Antibody Fv designs against a BrnT family toxin

Target, a BrnT family toxin from the Microgenomates group: MGLSGKLVWDEWNKKHIKKHQVTVAEVEEVYNSKVITKQSYLGRTIILGRAKNGRLLTIIVSTEKQKQPYTVSARDMSKKERRYYYEQTQTHKTI

Starting Fv: VH: EVKLEESGGGLVQPGGSMKLSCATSGFTFSNSIIDWVRQSPEKGLEWVAEIDQIENTIATYYAESVKGRFTISRDDSKRRVYLQMNTLRAEDTGIYYCTGTSPSILVISYWGQGTLVTVSA VL: DVVMTQTPLSLPVSLGNQASISCRSSQSVEDLLFGNELHWYLQKPGQSPKLLIYKVSNLYSGVPDRFSGSGSGTDFTLKISRVEAEDLGVYFCSQGVTNPHTFGSGTKLEIK

The two are predicted to dock like this:
Amino acid sequence: MGLSGKLVWDEWNKKHIKKHQVTVAEVEEVYNSKVITKQSYLGRTIILGRAKNGRLLTIIVSTEKQKQPYTVSARDMSKKERRYYYEQTQTHKTI
Amino acid sequence: EVKLEESGGGLVQPGGSMKLSCATSGFTFSNSIIDWVRQSPEKGLEWVAEIDQIENTIATYYAESVKGRFTISRDDSKRRVYLQMNTLRAEDTGIYYCTGTSPSILVISYWGQGTLVTVSA
Amino acid sequence: DVVMTQTPLSLPVSLGNQASISCRSSQSVEDLLFGNELHWYLQKPGQSPKLLIYKVSNLYSGVPDRFSGSGSGTDFTLKISRVEAEDLGVYFCSQGVTNPHTFGSGTKLEIK
Repeated sequence: MGLSGKLVWDEWNKKHIKKHQVTVAEVEEVYNSKVITKQSYLGRTIILGRAKNGRLLTIIVSTEKQKQPYTVSARDMSKKERRYYYEQTQTHKTI
Repeated sequence: EVKLEESGGGLVQPGGSMKLSCATSGFTFSNSIIDWVRQSPEKGLEWVAEIDQIENTIATYYAESVKGRFTISRDDSKRRVYLQMNTLRAEDTGIYYCTGTSPSILVISYWGQGTLVTVSA
Repeated sequence: DVVMTQTPLSLPVSLGNQASISCRSSQSVEDLLFGNELHWYLQKPGQSPKLLIYKVSNLYSGVPDRFSGSGSGTDFTLKISRVEAEDLGVYFCSQGVTNPHTFGSGTKLEIK
């Protein structure tokens, strides 16, 4: 299941992702690529993807019906997230 | 069918050095997570160090108590993981286990038999 | 560091009786993607630890169904419905959500 729609940005979430040394451009690049998505509790969607330079990002998006989709956070993948991402993307290899 | 076998433990004086080895089999070694965990009567089970490999990316992590003194490394051709321990202290005494994470559940699932390290004058 | 507190430290039990072991974490062990990262290990005399239950309630391969795990938040419980001789040893809980990985001090299950 893929997300559609433009990511919502404000001064708070731009500042928040900067704490993780992540740029809006990197988030947009990953969001608009092939990603792995998982639905989490409280209406959040977890996006795992790779930037063109190889950086592995976790993007957390609020998918509440009022405003969609709002970037809650973005950071480097944790080691468990990287392992999960590897397992999921390796199973999609062609013959 | 996964097997981990530690070796290299023994008696060593404080300030000395020792290198532990972990022979691995039954893993996809090139995409593995290997941790050293030690056990002592005083501290129980204590995580020591980790080497995490996904394809060509290797990351290492250390417990604060051993950082700067211990180095974890791997030799892919021999399917071995090593723990180089320098500047050993009495509190490093314990049984050292090589452990492996199951990729399907991402939990430490496999433990070797352990090798005893005794740091005593 | 997340402190894992186990009670009791020693649990004498008669064979065939139920055993219950508690593990309390100093903070939540829930991972946003992977759920509660609370695991149980059994170390039999003279052996290394072995994974028993992962992520609170999932029995690892080969573990009999007389074992069960439950809990949420910071309070977790391991139960053995009918203790057998091969169940004796030291039980450890652990958390894997926050570095460093931490373990409880252990509960020794022994013959009463």

The site spans a helical stretch of the target, from Lys79 to Glu87, and neighbouring strands that carry Lys38, Ile46 and Ile60. At the start, the heavy chain gathers around Arg83, while light CDR-L1 reaches from Lys80 across to the strands. All structures and binding outcomes here are computed, not measured.

Binder residues are labelled heavy or light, and unlabelled residues belong to the target. Numbering runs sequentially along each chain. The parent is the best design so far, beginning with the starting Fv.

Design 1. Swapped into the parent, the change of heavy isoleucine 54 to lysine is predicted to impair binding. Heavy Ile54, in CDR-H2, rests against Arg83 and Tyr86, whereas the lysine variant cannot be placed reliably on the target. Lysine trades a branched hydrocarbon for a positive charge beside an arginine, so repulsion and lost packing are plausible causes. The change is dropped.

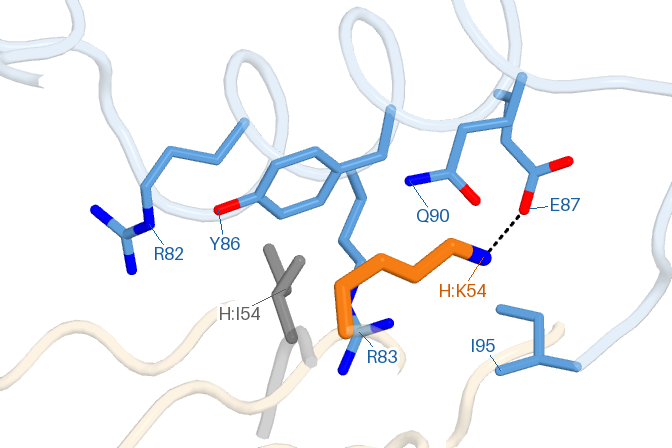
Heavy isoleucine 54 to lysine near target Arg82, Arg83 and Tyr86, with the old side chain gray, the new one orange and target residues blue. The close-ups each come from a single predicted structure, whose polar contacts are dashed; some don't hold up in repeat predictions, and the text doesn't count them.

Design 2. Given heavy glutamate 55 to aspartate and light leucine 33 to tyrosine, the variant is expected to fall far short of the parent. Heavy Glu55 lies against Tyr86, and light Leu33, in CDR-L1, sits between Lys38 and Tyr84. No dependable binding arrangement emerges for the variant. A rigid tyrosine ring may crowd the space the leucine fills, but the effects of the two changes cannot be separated. Neither is kept.

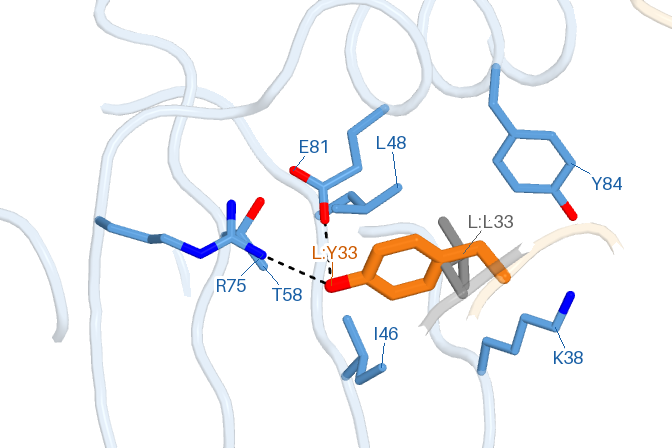
Light leucine 33 to tyrosine, shown with target Lys38, Ile46, Leu48 and Tyr84.

Design 3. If heavy glutamine 53 goes to leucine, heavy glutamate 55 to arginine and light leucine 32 to asparagine, predicted binding is much poorer. In the parent, heavy Gln53 has a backbone hydrogen bond with Arg83, heavy Glu55 meets Tyr86, and light Leu32 covers Ile46 and Ile60. The variant's placement is too uncertain to read contacts from. The arginine brings positive charge toward an already basic helix, and asparagine offers the isoleucines little nonpolar surface. Either could contribute, and the parent stays.

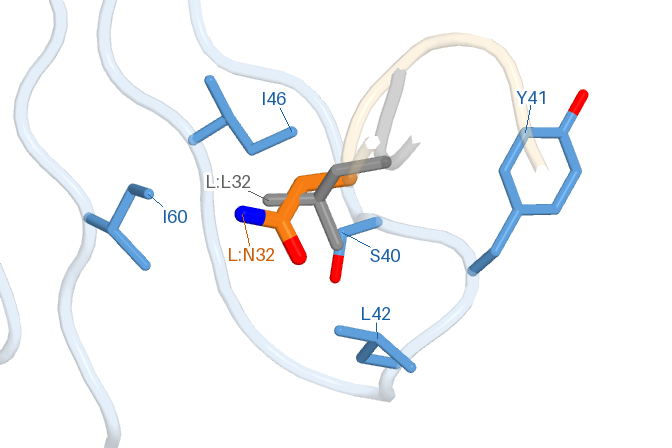
Light leucine 32 to asparagine, shown with target Ser40, Ile46 and Ile60.

Design 4. Together, heavy serine 32 to aspartate and heavy leucine 106 to proline push predicted binding sharply downward. Both original residues engage Arg83, heavy Ser32 in CDR-H1 through a backbone hydrogen bond and heavy Leu106 in CDR-H3 through packing. The variant has no trustworthy pose. Proline restricts the backbone and lacks leucine's reach, so it may distort CDR-H3, although the aspartate could also be responsible. Both changes are discarded.

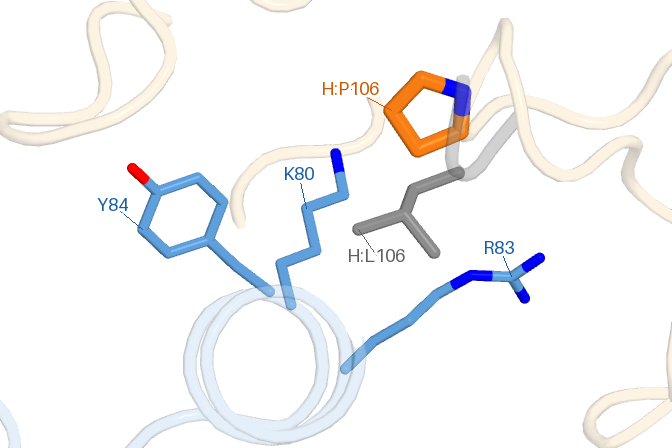
Heavy leucine 106 to proline, shown with target Lys80, Arg83 and Tyr84.

Design 5. Introduced into the parent, light leucine 32 to phenylalanine is predicted to weaken binding. The ring keeps the leucine's contacts with Ile46 and Ile60 and also reaches Ser40, so the contacts alone do not explain the loss. A broad, rigid side chain may fit this strand surface less comfortably even while touching more of it. The leucine stays.

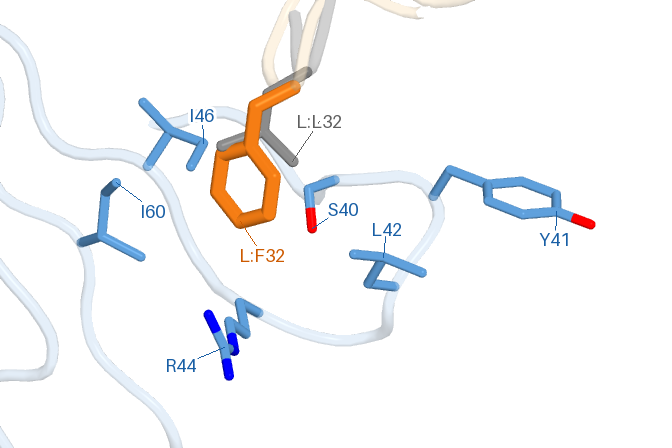
Light leucine 32 to phenylalanine, shown with target Ser40, Ile46 and Ile60.

Design 6. Given light glycine 96 to alanine, the variant is expected to roughly equal the parent. This CDR-L3 position has a backbone hydrogen bond with Lys80 both before and after. The added methyl group appears to be accommodated without finding a useful contact of its own, and it is not carried forward.

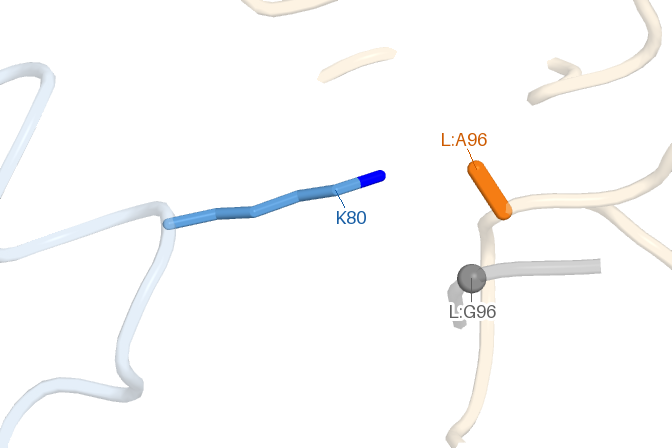
Light glycine 96 to alanine, shown with target Lys80.

Design 7. If light glutamate 30 is changed to phenylalanine, predicted binding is better. The glutamate, in CDR-L1, only grazes Tyr41 on a target loop, whereas the phenylalanine settles against it. An aromatic ring probably suits the tyrosine better than a carboxylate, which prefers to remain in water. Elsewhere, heavy Pro103 comes into contact with Glu87, and light Gly96 loses its backbone hydrogen bond with Lys80. This design becomes the parent.

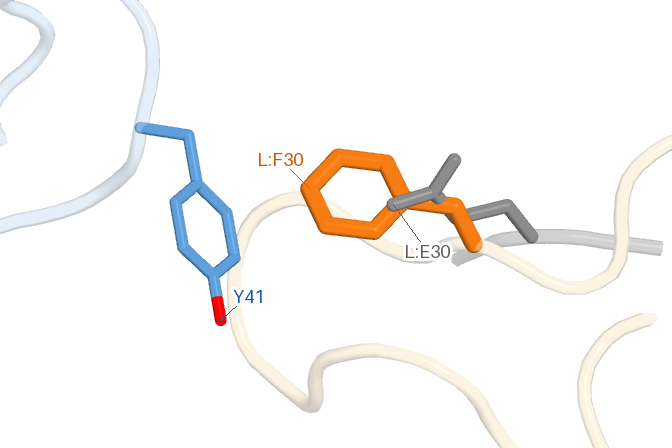
Light glutamate 30 to phenylalanine, shown with target Tyr41.

Design 8. Changing heavy proline 103 to glycine leaves predicted binding about where it was. The proline, in CDR-H3, leans on Glu87, which the glycine hardly reaches. In the light chain, light Leu32 gains packing with Ser40 while light Leu33 loses it with Tyr84. Neither the proline's rigidity nor its contact seems essential, but removing them brings no gain, so the parent stays.

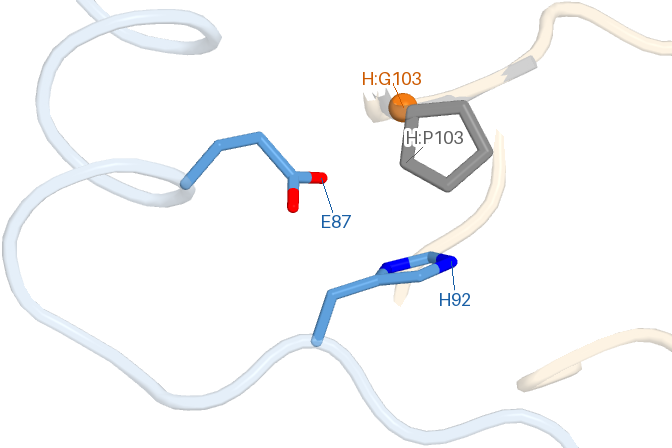
Heavy proline 103 to glycine, shown with target Glu87 and His92.

Design 9. Swapped into the parent, light leucine 32 to glutamate and light asparagine 99 to aspartate are predicted to boost binding. In this parent, light Leu32 has a backbone hydrogen bond with Ser40. Light Glu32 hydrogen-bonds to Ser40, lies along Ser40, Leu42 and Ile46, pairs its backbone with that of Tyr41, and forms a salt bridge with Arg44. In CDR-L3, light Asp99 turns a marginal contact with Lys79 into a salt bridge. Each acid thus finds a basic partner, a likely source of the gain, though their shares are unknown. Both changes pass into the new parent.

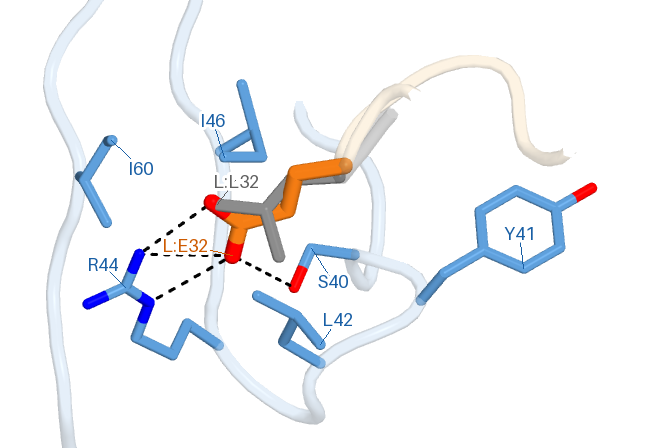
Light leucine 32 to glutamate, shown with target Ser40, Tyr41, Leu42, Arg44 and Ile46.

Design 10. Given heavy threonine 101 to leucine, heavy proline 103 to leucine and light glutamate 37 to leucine, the variant is expected to surpass the parent. Heavy position 101 has no lasting target contact in either form. Heavy Leu103 keeps the proline's contact with Glu87 and extends to Arg83. Light Leu37, in CDR-L1, replaces a salt bridge to Lys80 with packing against it. Nearby, heavy Asn31 gives up its Tyr86 contacts and its backbone bond with Arg83, and its side chain now hydrogen-bonds to Arg83 and Glu87. Leucine can cover the hydrocarbon stems of lysine and arginine, which may explain the gain, but no single change can be credited. All three are carried forward.

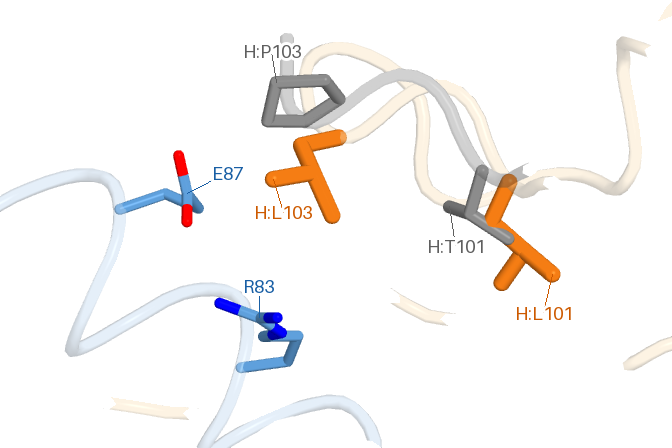
Heavy proline 103 to leucine and heavy threonine 101 to leucine, shown with target Arg83 and Glu87.

Design 11. If light glutamate 32 returns to leucine and light glycine 35 goes to alanine, predicted binding is poorer. The leucine has a backbone hydrogen bond with Ser40 and touches Ile60, but lacks the glutamate's Arg44 salt bridge, Tyr41 backbone pairing and packing along Ser40, Leu42 and Ile46. Light Ala35 sits against Tyr41, which the glycine only brushes, and light Leu33 regains Tyr84. The loss is consistent with an important role for light Glu32, though the alanine may also strain the loop. The parent is retained.

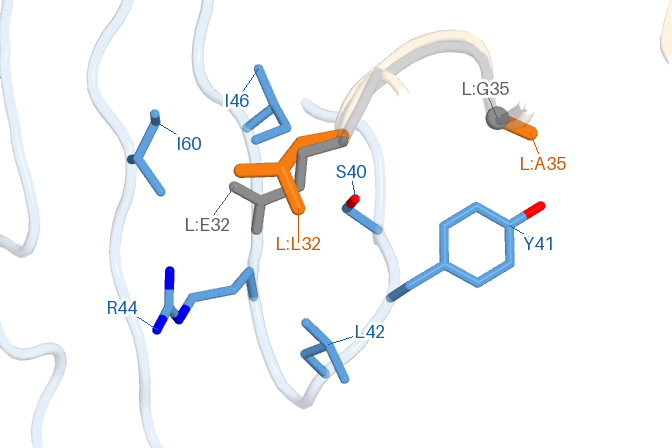
Light glutamate 32 to leucine and light glycine 35 to alanine, shown with target Ser40, Tyr41, Arg44 and Ile60.

Design 12. On balance, heavy aspartate 52 to glutamate moves predicted binding neither up nor down. Either acid at this CDR-H2 position forms a salt bridge with Arg83. With the longer one, heavy Glu50 also pairs with Arg83, and Lys80 gains a salt bridge with light Asp31 and a backbone hydrogen bond with light Val97. However, heavy Asn31 loses its bonds to Arg83 and Glu87, and heavy Gln53 its backbone bond with Arg83. The gains and losses appear to cancel, and the aspartate stays.

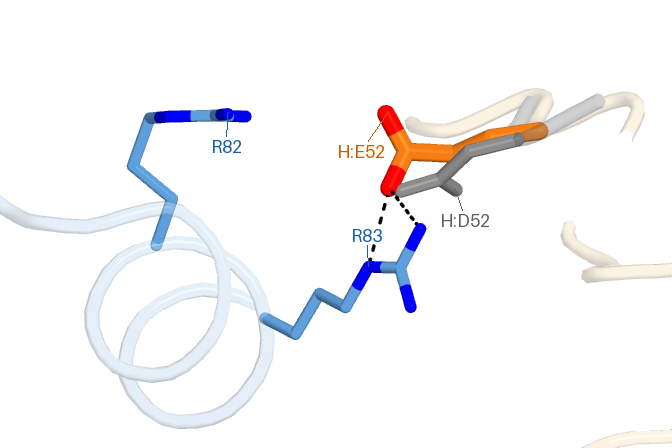
Heavy aspartate 52 to glutamate, shown with target Arg82 and Arg83.

Design 13. Placed in the parent, light glycine 96 to aspartate is not predicted to alter binding appreciably. The glycine is now barely within reach of Lys80, and the aspartate forms a salt bridge with it, while heavy Gln53 loses its backbone bond with Arg83. A new ion pair may only just repay the cost of shedding water from its charges. The change is not kept.

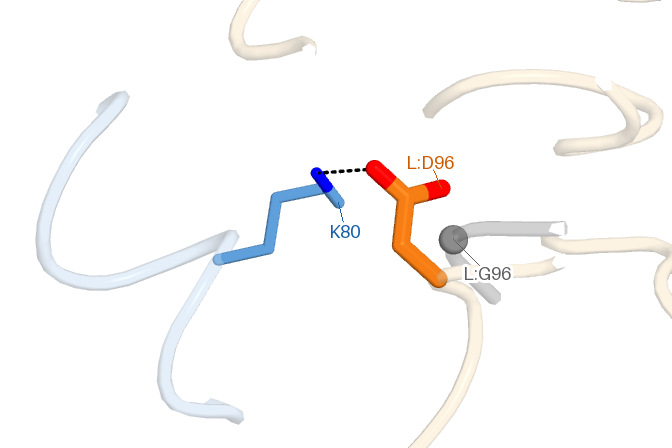
Light glycine 96 to aspartate, shown with target Lys80.

Design 14. Given heavy isoleucine 33 to aspartate, the variant is expected to match the parent. This CDR-H1 position switches from packing against Arg83 to a salt bridge with it. Heavy Asp52 loses its own salt bridge with that arginine, and the framework residue heavy Tyr61 gains a hydrogen bond to Arg82. The new acid seems to take over an existing role rather than add one, and the isoleucine stays.

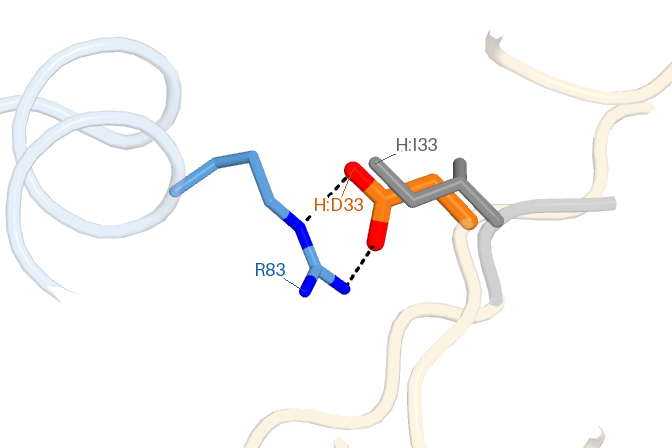
Heavy isoleucine 33 to aspartate, shown with target Arg83.

Design 15. If heavy glutamate 55 goes to serine and light leucine 33 to methionine, predicted binding is comparable. The serine still meets Tyr86, suggesting that this contact needs no charge. The flexible methionine keeps the leucine's contacts with Lys38 and Ile46 and adds Leu48 and Tyr84. Heavy Phe27 reaches Ile95, heavy Thr28 bonds to the Lys93 backbone, and heavy Glu50 pairs with Arg83. Against that, the hydrogen bonds of heavy Asn31 and heavy Gln53 to the helix are lost, perhaps offsetting the wider contact. Neither change is adopted.

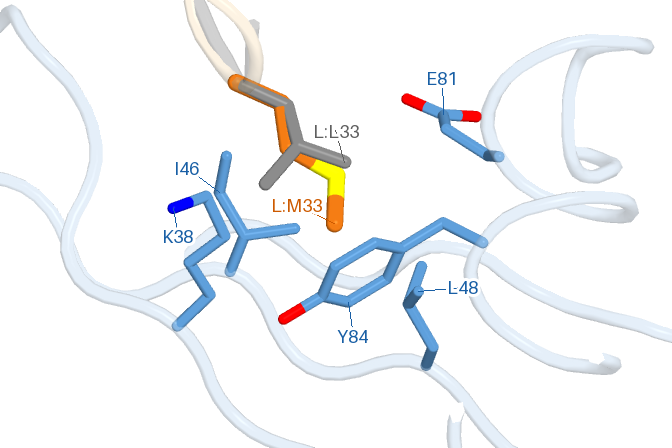
Light leucine 33 to methionine, shown with target Lys38, Ile46, Leu48 and Tyr84.

Design 16. Changing heavy glutamine 53 to valine has essentially no effect on predicted binding. The glutamine's backbone hydrogen bond with Arg83 disappears, leaving the valine only in faint contact with that residue. The bond therefore seems to contribute little, as its loss in designs 12, 13 and 15 also suggests. The parent stays.

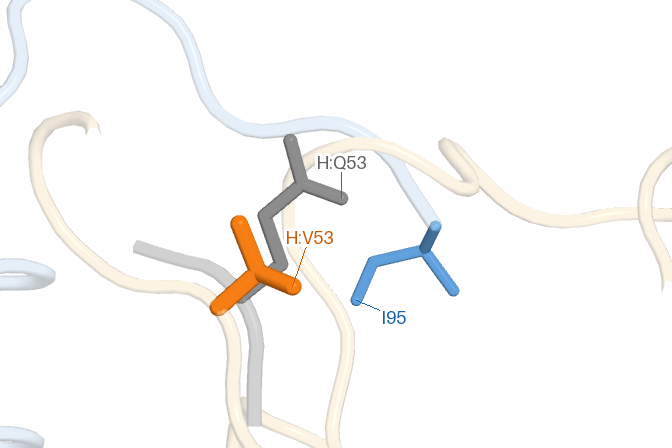
Heavy glutamine 53 to valine, shown with target Ile95.

Design 17. Swapped into the parent, heavy aspartate 52 to glutamate, heavy asparagine 56 to glycine and heavy leucine 103 to glycine leave predicted binding much the same. Heavy Glu52 bridges to Arg82 as well as Arg83, and heavy position 56 has no stable target contact either way. Heavy Gly103 gives up packing with Arg83 and Glu87 for backbone hydrogen bonds with Thr94 and Ile95, at the target's C-terminal end. Heavy Val2 and heavy Phe27 also meet Ile95. Heavy Glu50 pairs with Arg83, while heavy Asn31 and heavy Gln53 lose their hydrogen bonds to the helix. This looks like an even exchange, and none of the changes is kept.

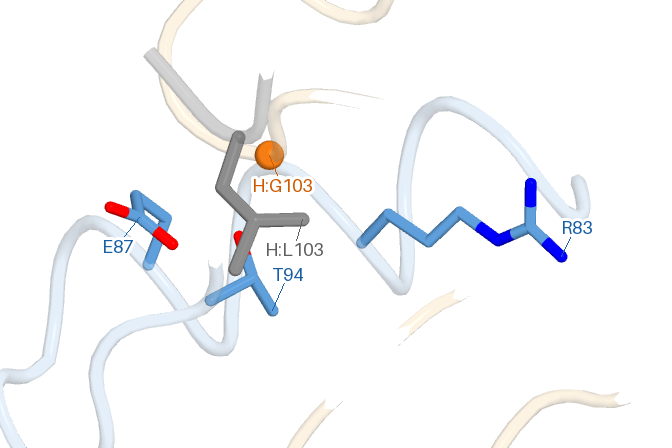
Heavy leucine 103 to glycine, shown with target Arg83, Glu87 and Thr94.

Design 18. Given heavy leucine 103 to glycine and light glycine 96 to aspartate, the variant is expected to be on a par with the parent. Heavy Gly103 leaves Arg83 and Glu87 to pair with the backbone of Ile95, a residue that heavy Phe27 also contacts. Light Asp96 again turns a slight contact with Lys80 into a salt bridge. Heavy Asn31 trades its side-chain bonds to Arg83 and Glu87 for a backbone bond with Arg83 and a hydrogen bond to Tyr86. Since the aspartate alone is neutral, the leucine appears replaceable, perhaps because the target's tail compensates. The parent stays.

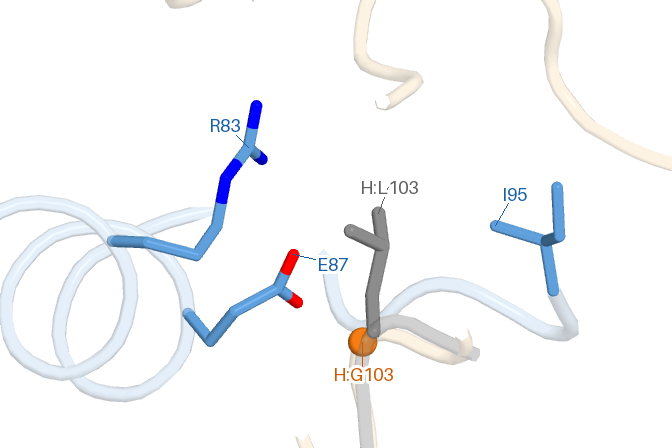
Heavy leucine 103 to glycine, shown with target Arg83, Glu87 and Ile95.

The best overall is design 10, which has a confidently modelled interface and is predicted to bind far better than the starting Fv. It carries light Phe30, light Glu32, light Leu37, light Asp99, heavy Leu101 and heavy Leu103.

Final Fv: VH: EVKLEESGGGLVQPGGSMKLSCATSGFTFSNSIIDWVRQSPEKGLEWVAEIDQIENTIATYYAESVKGRFTISRDDSKRRVYLQMNTLRAEDTGIYYCTGLSLSILVISYWGQGTLVTVSA VL: DVVMTQTPLSLPVSLGNQASISCRSSQSVFDELFGNLLHWYLQKPGQSPKLLIYKVSNLYSGVPDRFSGSGSGTDFTLKISRVEAEDLGVYFCSQGVTDPHTFGSGTKLEIK

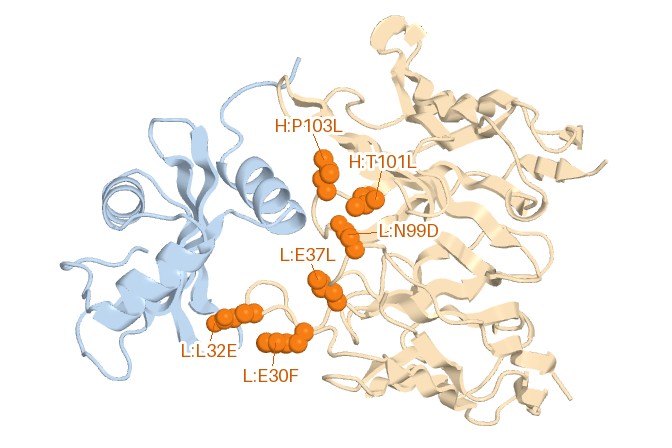
The final complex, with the target pale blue, the binder pale orange and side chains that differ from the start as orange spheres.

On the target's helix, the predictions favor a mix of acidic partners and nonpolar cover. Arg83 is the hub, paired with heavy Asp52, hydrogen-bonded by heavy Asn31 and heavy Ser32, and flanked by heavy Ile33, heavy Ile54 and heavy Leu106. Lys79 takes the acids heavy Glu50 and light Asp99, while Lys80 is covered by light Phe34 and light Leu37.

On the strands and adjoining loop, they favor an aromatic ring at light 30 against Tyr41, the only gain traced to a single change. Light 32 appears best served by glutamate, whose stem can pack while its tip reaches Arg44. Light 33 accepts leucine or methionine beside Lys38 and Ile46.

The predictions disfavor lysine at heavy 54 and phenylalanine at light 32. Proline at heavy 106, aspartate at heavy 32, tyrosine at light 33, asparagine at light 32, leucine at heavy 53 and arginine or aspartate at heavy 55 are suspect, but appear only in combinations. Further acids around Lys80 and Arg83, and contacts with the target's tail, bring no predicted gain.